Scientist: The target is a DUF1805 domain-containing protein from a Bdellovibrionales bacterium.

Target sequence: MTLNGYEKMRLDLAMPLLIIRGKRGFVSNPYMNASVCSRKTKEACAIVAGEIHSHHEMIEAKVIEVSDTARALGVRVGMTGGEALARFK

Starting nanobody, numbered sequentially along the chain: EVQLVESGGGLVQAGGSLRLFCAASGFPFRNSAAAWLRQAPGKRREWVALISRRGETGYADSVKDRFTISRDNAKNTVSLQMNSLKPEDTAIYFCARFAIGLPPLWGQGTQVTVSS

Predicted structure:
Amino acid sequence: MTLNGYEKMRLDLAMPLLIIRGKRGFVSNPYMNASVCSRKTKEACAIVAGEIHSHHEMIEAKVIEVSDTARALGVRVGMTGGEALARFK
Amino acid sequence: EVQLVESGGGLVQAGGSLRLFCAASGFPFRNSAAAWLRQAPGKRREWVALISRRGETGYADSVKDRFTISRDNAKNTVSLQMNSLKPEDTAIYFCARFAIGLPPLWGQGTQVTVSS
Repeated sequence: MTLNGYEKMRLDLAMPLLIIRGKRGFVSNPYMNASVCSRKTKEACAIVAGEIHSHHEMIEAKVIEVSDTARALGVRVGMTGGEALARFK
Repeated sequence: EVQLVESGGGLVQAGGSLRLFCAASGFPFRNSAAAWLRQAPGKRREWVALISRRGETGYADSVKDRFTISRDNAKNTVSLQMNSLKPEDTAIYFCARFAIGLPPLWGQGTQVTVSS
């Protein structure tokens, strides 16, 4: 899977904040405030976990949190970041 | 100190069962996702099973319907019931914790060896 057509964002803090945004939603690593992506977040979003040091590694990382909007798009815990991003295109 | 300690590994014949345990100390599991990963000799570490803080689970296709991840927040543990074991399940099994705002935490691993 390539990330062509997605917006990639990186902020280098004590740990990097990594976000990949499609047209319909976004995926983030866990280094974000919980209020940004939770069940009640209006935007479709998912948090992925694993050994993540780059946006590419988020593709194979595992979804651990899903907003209700993302769940309506078919995103589930245990999917890969790539599978979630395909639904956010 | 904050740590994860795995136990329950060992040698078992194909078709047998094992139950792995992961005990957390220095932090509560209840607000974290937990996972089991495994690494066979010469291979990359791969996801086996995942449980969210809300109890939702996901499994690798190769272990689906044979392995069950569960959590016991009162005992601060996560476990992996492994049934119908195959030689290809032979690996070091690692427990991991993933939480919003925190780096990943890894255990040291426990060896599982499945003989034919």

Colleague: All structures and effects here come from a prediction model rather than measurement, and real binding may differ.

Scientist: What does Phe98Ile, in the nanobody's CDR3, do?

Colleague: It gives a large predicted loss. Phe98 rests against the target's Ala49 and Gly50, and with isoleucine the model finds no convincing way to dock the nanobody. Such small target residues probably leave a surface that a flat ring covers better than a branched chain.

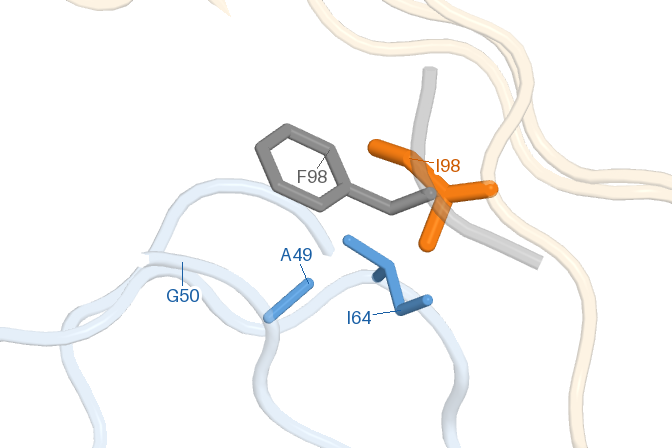
Phe98Ile near the target's Ala49, Gly50 and Ile64, with the old side chain gray, the new one orange and target residues blue. The close-ups each come from a single predicted structure, whose polar contacts are dashed; the discussion ignores those that don't recur across predictions.

Scientist: And Pro103Tyr, further along CDR3?

Colleague: The prediction is essentially level with the incumbent, still the starting design. Proline only grazes the target's Met15, while tyrosine lies against it. That added contact brings no clear benefit, so proline stays.

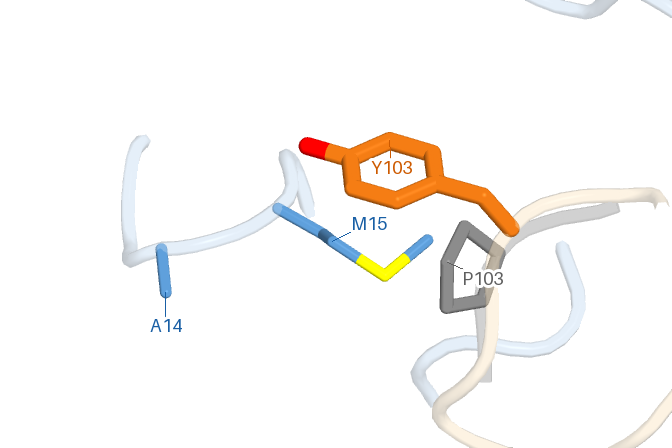
Pro103Tyr beside the target's Ala14 and Met15.

Scientist: How does Ser52Arg fare in CDR2?

Colleague: It scores far below the incumbent. Serine sits against the target's Val77, whereas the arginine variant has no reliable placement. A long, charged side chain may simply not fit there.

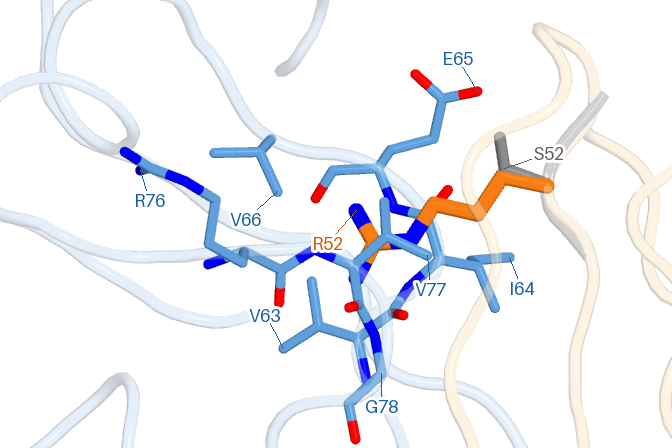
Ser52Arg laid onto the earlier design's pose, near the target's Ile64, Glu65 and Val77.

Scientist: What about Leu50Phe, also in CDR2?

Colleague: Predicted affinity falls sharply. Leu50 nestles against the target's Ile64 and Val77, a natural match of aliphatic side chains. With phenylalanine the docking becomes uncertain, perhaps because the rigid ring has the wrong shape for that space.

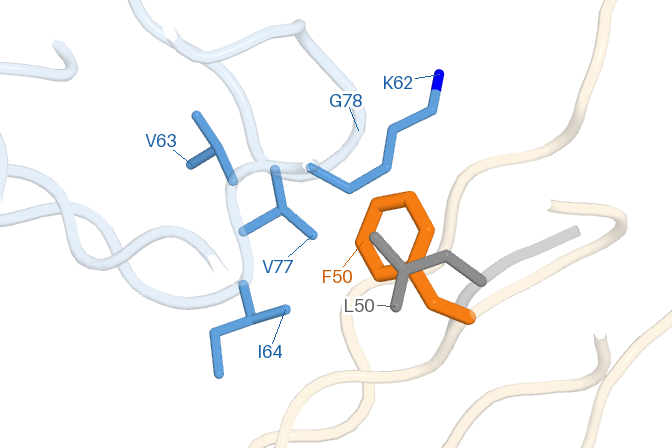
Leu50Phe with the target's Lys62, Ile64 and Val77.

Scientist: What happens with Arg53His in the same loop?

Colleague: It comes out behind in the prediction. Arg53 forms a salt bridge with the target's Glu65, and the histidine variant settles on no dependable arrangement. Histidine is shorter and mostly uncharged at neutral pH, so it is probably a poor substitute in that pair.

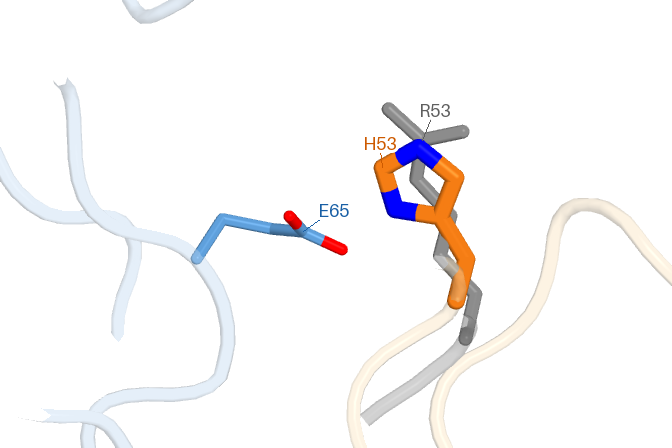
Arg53His and the target's Glu65.

Scientist: And Ser52Gly?

Colleague: That is predicted to diminish binding. Glycine keeps only a faint touch on the target's Val77, and the nanobody's Ile100 loses contact with the target's Ala34. Serine's small side chain seems to fill useful space, and glycine may also loosen the loop.

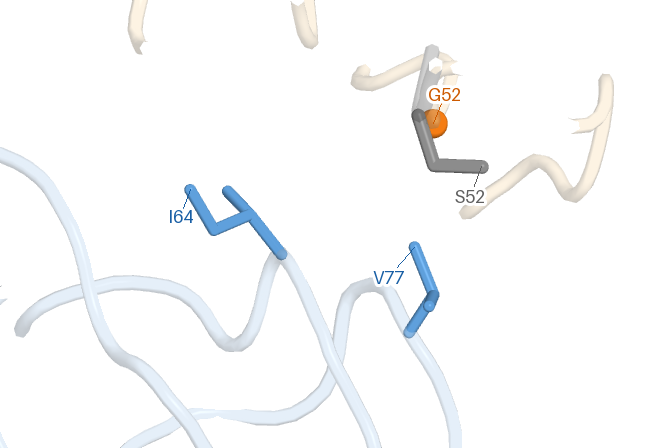
Ser52Gly next to the target's Ile64 and Val77.

Scientist: How does Ser52Met compare?

Colleague: The variant scores well below the incumbent. Serine's contact with the target's Val77 gives way to a complex the model cannot place with confidence. Methionine would suit valine chemically, so size is the likelier problem. Taken with arginine and glycine, this suggests room for a small side chain and little more.

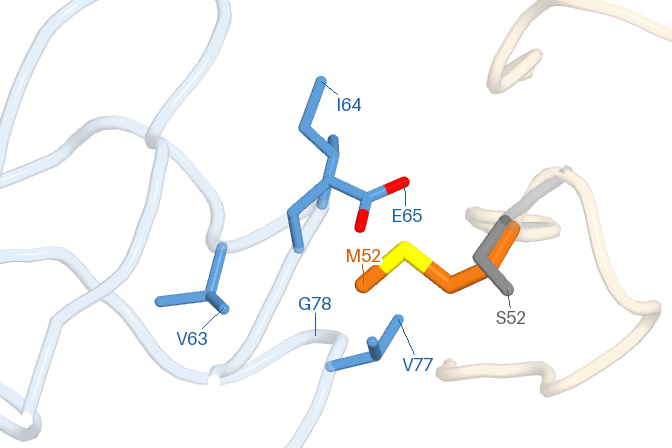
Ser52Met laid onto the earlier design's pose, near the target's Ile64, Glu65 and Val77.

Scientist: What does Ile100Thr do in CDR3?

Colleague: It brings a predicted gain and becomes the incumbent. Isoleucine leans on the target's Ala34 and Ile47, while threonine contacts the target's Met32 instead. A smaller, partly polar side chain may sit more comfortably against that target loop, though the swap of partners alone doesn't establish why.

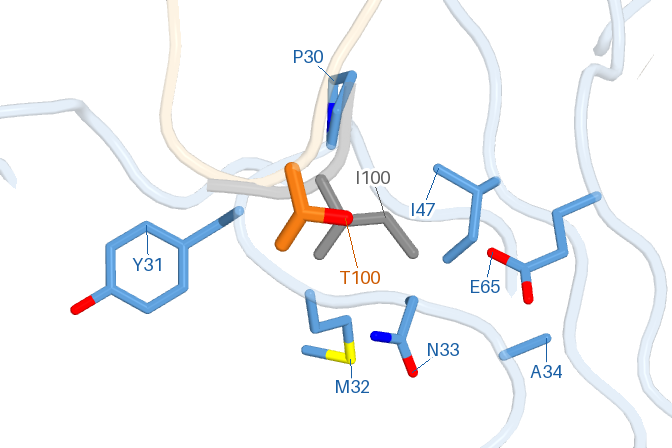
Ile100Thr among the target's Met32, Ala34 and Ile47.

Scientist: With Thr100 in place, what about Leu50Tyr?

Colleague: The predicted loss is large. Leucine's fit against the target's Ile64 and Val77 is replaced by no trustworthy docking at all. As with phenylalanine, a ring seems ill suited here, and tyrosine also brings a hydroxyl to a greasy patch.

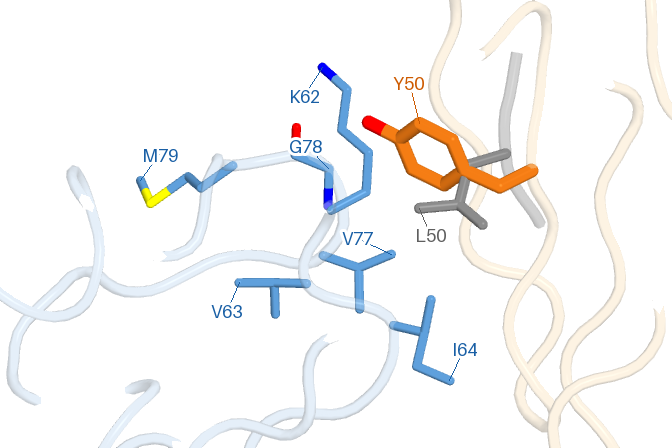
Leu50Tyr with the target's Lys62, Ile64 and Val77.

Scientist: And Arg53Tyr?

Colleague: Predicted affinity falls. Tyrosine lies against the target's Glu65 and makes a hydrogen bond to it involving the backbone, but arginine's salt bridge is gone. Elsewhere, the nanobody's Arg54 pairs with the target's Asp68, and its Phe98 reaches the target's Ile64. These additions apparently don't make up for the missing charge at position 53.

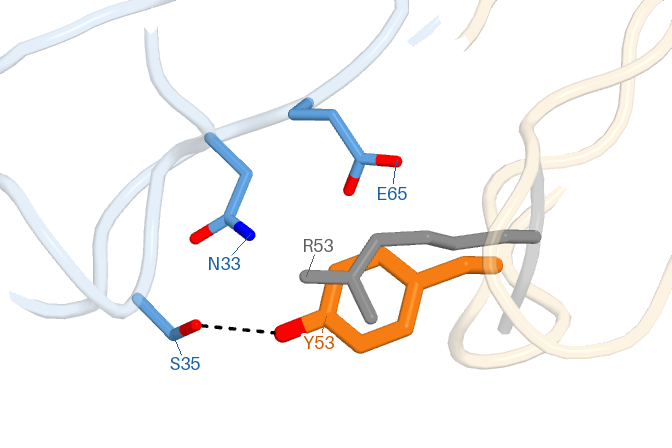
Arg53Tyr near the target's Asn33, Ser35 and Glu65.

Scientist: How does Thr57Ile, in CDR2, turn out?

Colleague: It scores above the incumbent and takes its place. Threonine just brushes the target's Val77, and isoleucine has no lasting contact with the target, so the contacts don't explain the gain.

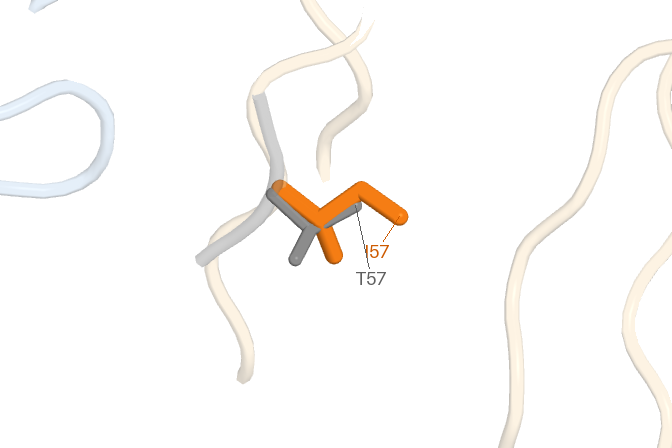
Thr57Ile, with no target residue close enough to be drawn.

Scientist: What about Arg30Ser in CDR1 together with Gly58Asp in CDR2?

Colleague: The pair comes out ahead in the prediction, and both edits carry forward. The nanobody's position 30 makes no steady contact before or after. Gly58 makes none either, but Asp58 forms a salt bridge with the target's Lys62 and rests against the target's Gly78. Meanwhile, the nanobody's Trp47 loses a contact with the target's Ala49. The new charge pair is a plausible reason for the gain, but neither edit appears alone, so the credit can't be assigned.

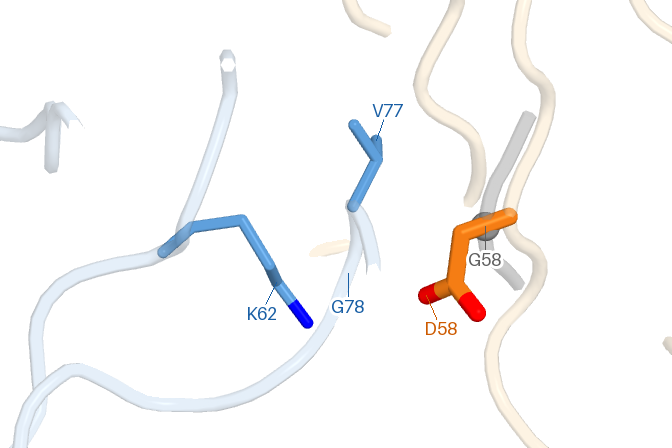
Gly58Asp with the target's Lys62, Val77 and Gly78.

Scientist: And Arg54Gly in CDR2, combined with Thr100Ile?

Colleague: Together they are predicted to diminish binding greatly. Arg54 only skims the target's Ser35 and Glu65, and glycine loses even that. Restoring Ile100 trades the target's Met32 for its Ala34, while the nanobody's Pro103 gains contact with the target's Met15. The reversal undoes an earlier gain and probably contributes, but glycine's share is unknown.

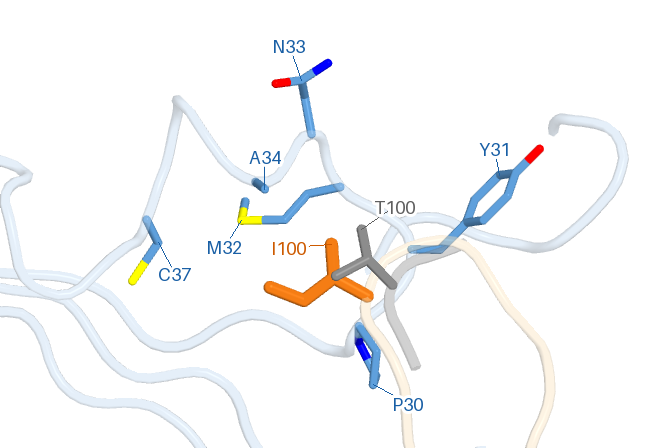
Thr100Ile near the target's Met32, Asn33 and Ala34.

Scientist: What does Arg53Gln do?

Colleague: It scores below the incumbent. Glutamine hardly reaches the target's Glu65, where arginine makes its salt bridge. Histidine, tyrosine and glutamine can all form hydrogen bonds, yet all fall behind, which points to the value of a long, positively charged side chain.

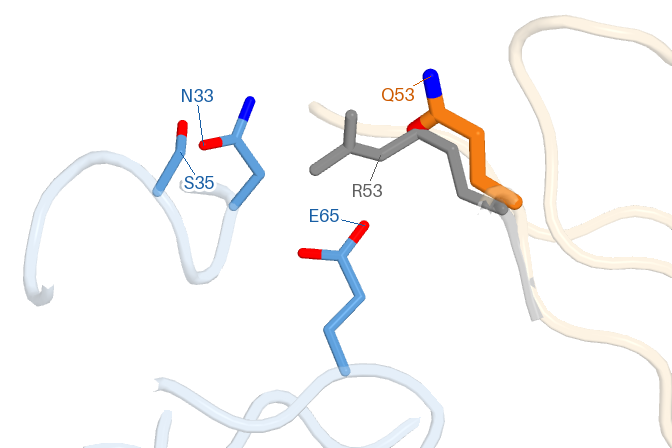
Arg53Gln near the target's Asn33, Ser35 and Glu65.

Scientist: How about Phe98Thr?

Colleague: Predicted affinity drops steeply. The ring's contact with the target's Ala49 disappears, and threonine only grazes the target's Pro30 and Ile64. The nanobody's Ala33 shifts from the target's Ile64 to Glu65, and its Arg53 picks up the target's Ala34 and Ser35. Its Leu50 and Ser52 lose the target's Lys62 and Val77, respectively. Such widespread change suggests that the ring helps seat the whole interface.

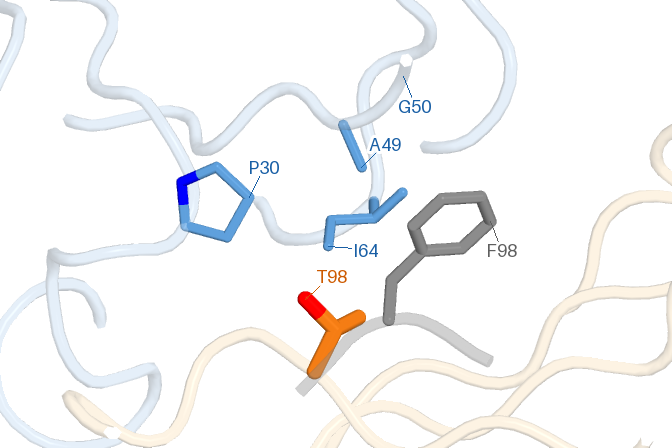
Phe98Thr among the target's Pro30, Ala49, Gly50 and Ile64.

Scientist: And Leu50Pro?

Colleague: It comes out far behind in the prediction. In the incumbent, leucine spans the target's Lys62, Ile64 and Val77, but proline keeps only Val77. The nanobody's Asp58 loses its salt bridge to the target's Lys62, its Trp106 the hydrogen bond to the target's Glu51, and its Ser52 the contact with Val77. The nanobody's Trp47 gains the target's Ala49 and Ile64, and its Arg54 pairs with the target's Asp68, without rescuing the result. Proline probably fills too little space and may distort the backbone.

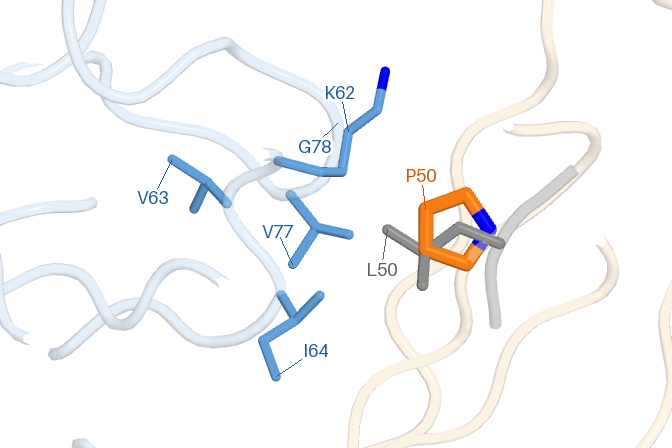
Leu50Pro with the target's Lys62, Ile64 and Val77.

Scientist: What happens with Leu50Ile and Phe98Leu together?

Colleague: They give a large predicted loss. Ile50 keeps the target's Ile64 and Val77 but not Lys62, while Leu98 keeps the target's Ala49 and adds Ile64. The nanobody's Ala33, Thr100 and Trp106 lose their respective links to the target's Ile64, Met32 and Glu51, though its Arg54 bridges to the target's Asp68. Neither edit can be blamed alone, but staying hydrophobic at both positions isn't enough, which suggests that shape matters.

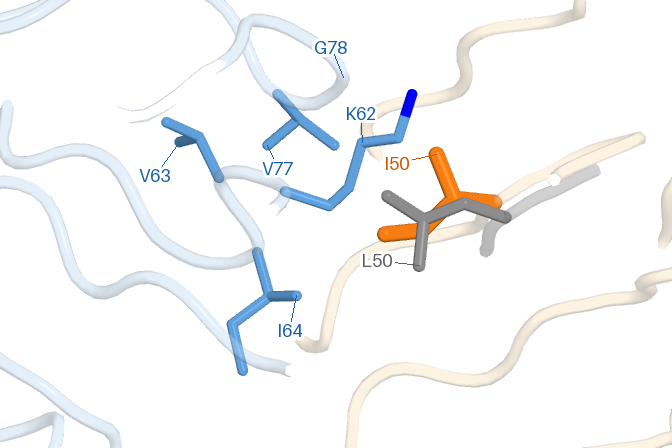
Leu50Ile with the target's Lys62, Ile64 and Val77.

Scientist: How does Phe98Asp fare?

Colleague: It scores far below the incumbent. Phenylalanine covers the target's Ala49, whereas aspartate leaves the model unsure where the nanobody sits. Like the other replacements here it lacks the ring, and it would also bring a charge against a nonpolar surface.

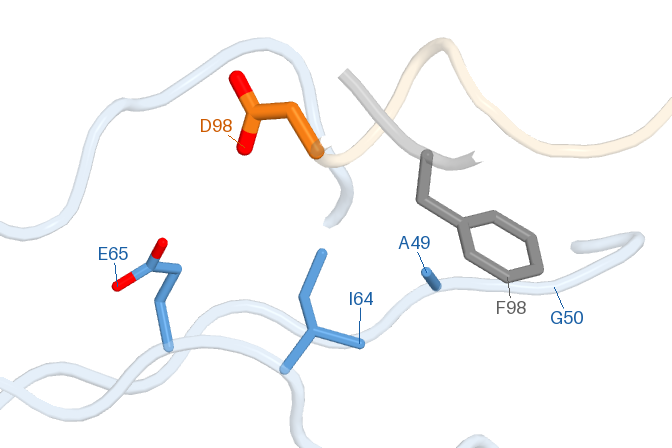
Phe98Asp near the target's Ala49, Gly50, Ile64 and Glu65.

Scientist: And Thr100Met?

Colleague: Predicted affinity falls. Methionine retains threonine's contact with the target's Met32 and extends to its Ala34, Cys37 and Ile47. The nanobody's Trp47 regains the target's Ala49, but its Arg54 now presses against the target's Arg39, bringing like charges together. That repulsion may contribute. Since isoleucine also trails threonine, a larger hydrophobic side chain seems unhelpful here, even when it touches more of the target.

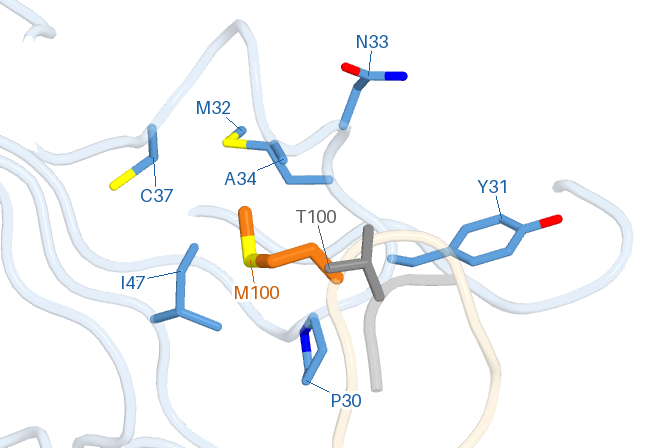
Thr100Met among the target's Met32, Ala34, Cys37 and Ile47.

Scientist: Which design is best overall?

Colleague: The one carrying Arg30Ser, Thr57Ile, Gly58Asp and Ile100Thr. It comes out far ahead of the start in the prediction, and its interface is modelled with confidence.

Its sequence is: EVQLVESGGGLVQAGGSLRLFCAASGFPFSNSAAAWLRQAPGKRREWVALISRRGEIDYADSVKDRFTISRDNAKNTVSLQMNSLKPEDTAIYFCARFATGLPPLWGQGTQVTVSS

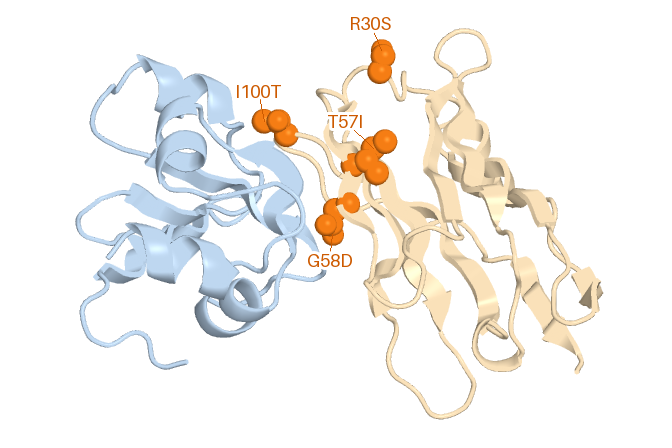
The whole final complex, with the target pale blue, the nanobody pale orange and the side chains that differ from the start as orange spheres.

Scientist: So what does this target want from a binder?

Colleague: The predictions favor a closely fitted hydrophobic center. The nanobody's Leu50 lies across the target's Lys62, Ile64 and Val77, flanked by its Ala33 on Ile64, Trp47 on Lys62 and a small Ser52 on Val77. Its aromatic Phe98 covers the target's Ala49, and a compact Thr100 meets the target's Met32.

Around that center they favor complementary charges: the nanobody's Arg53 with the target's Glu65, Glu56 with the target's Arg71, and Asp58 with the target's Lys62. The best design also keeps hydrogen bonds from its Gly101 backbone to the target's Pro30 and from its Trp106 to the target's Glu51. Of these polar links, only Arg53's is probed by single edits. Ile57 is favored for reasons the contacts don't reveal, and Ser30 comes only as a companion to Asp58.

On the nanobody, the predictions argue against rings or proline at position 50, long side chains or glycine at 52, losing the positive charge at 53, removing the ring at 98 and larger hydrophobic residues at 100. Extra contacts alone don't ensure a predicted gain, and side chains of the fitting size, shape and charge appear to matter more.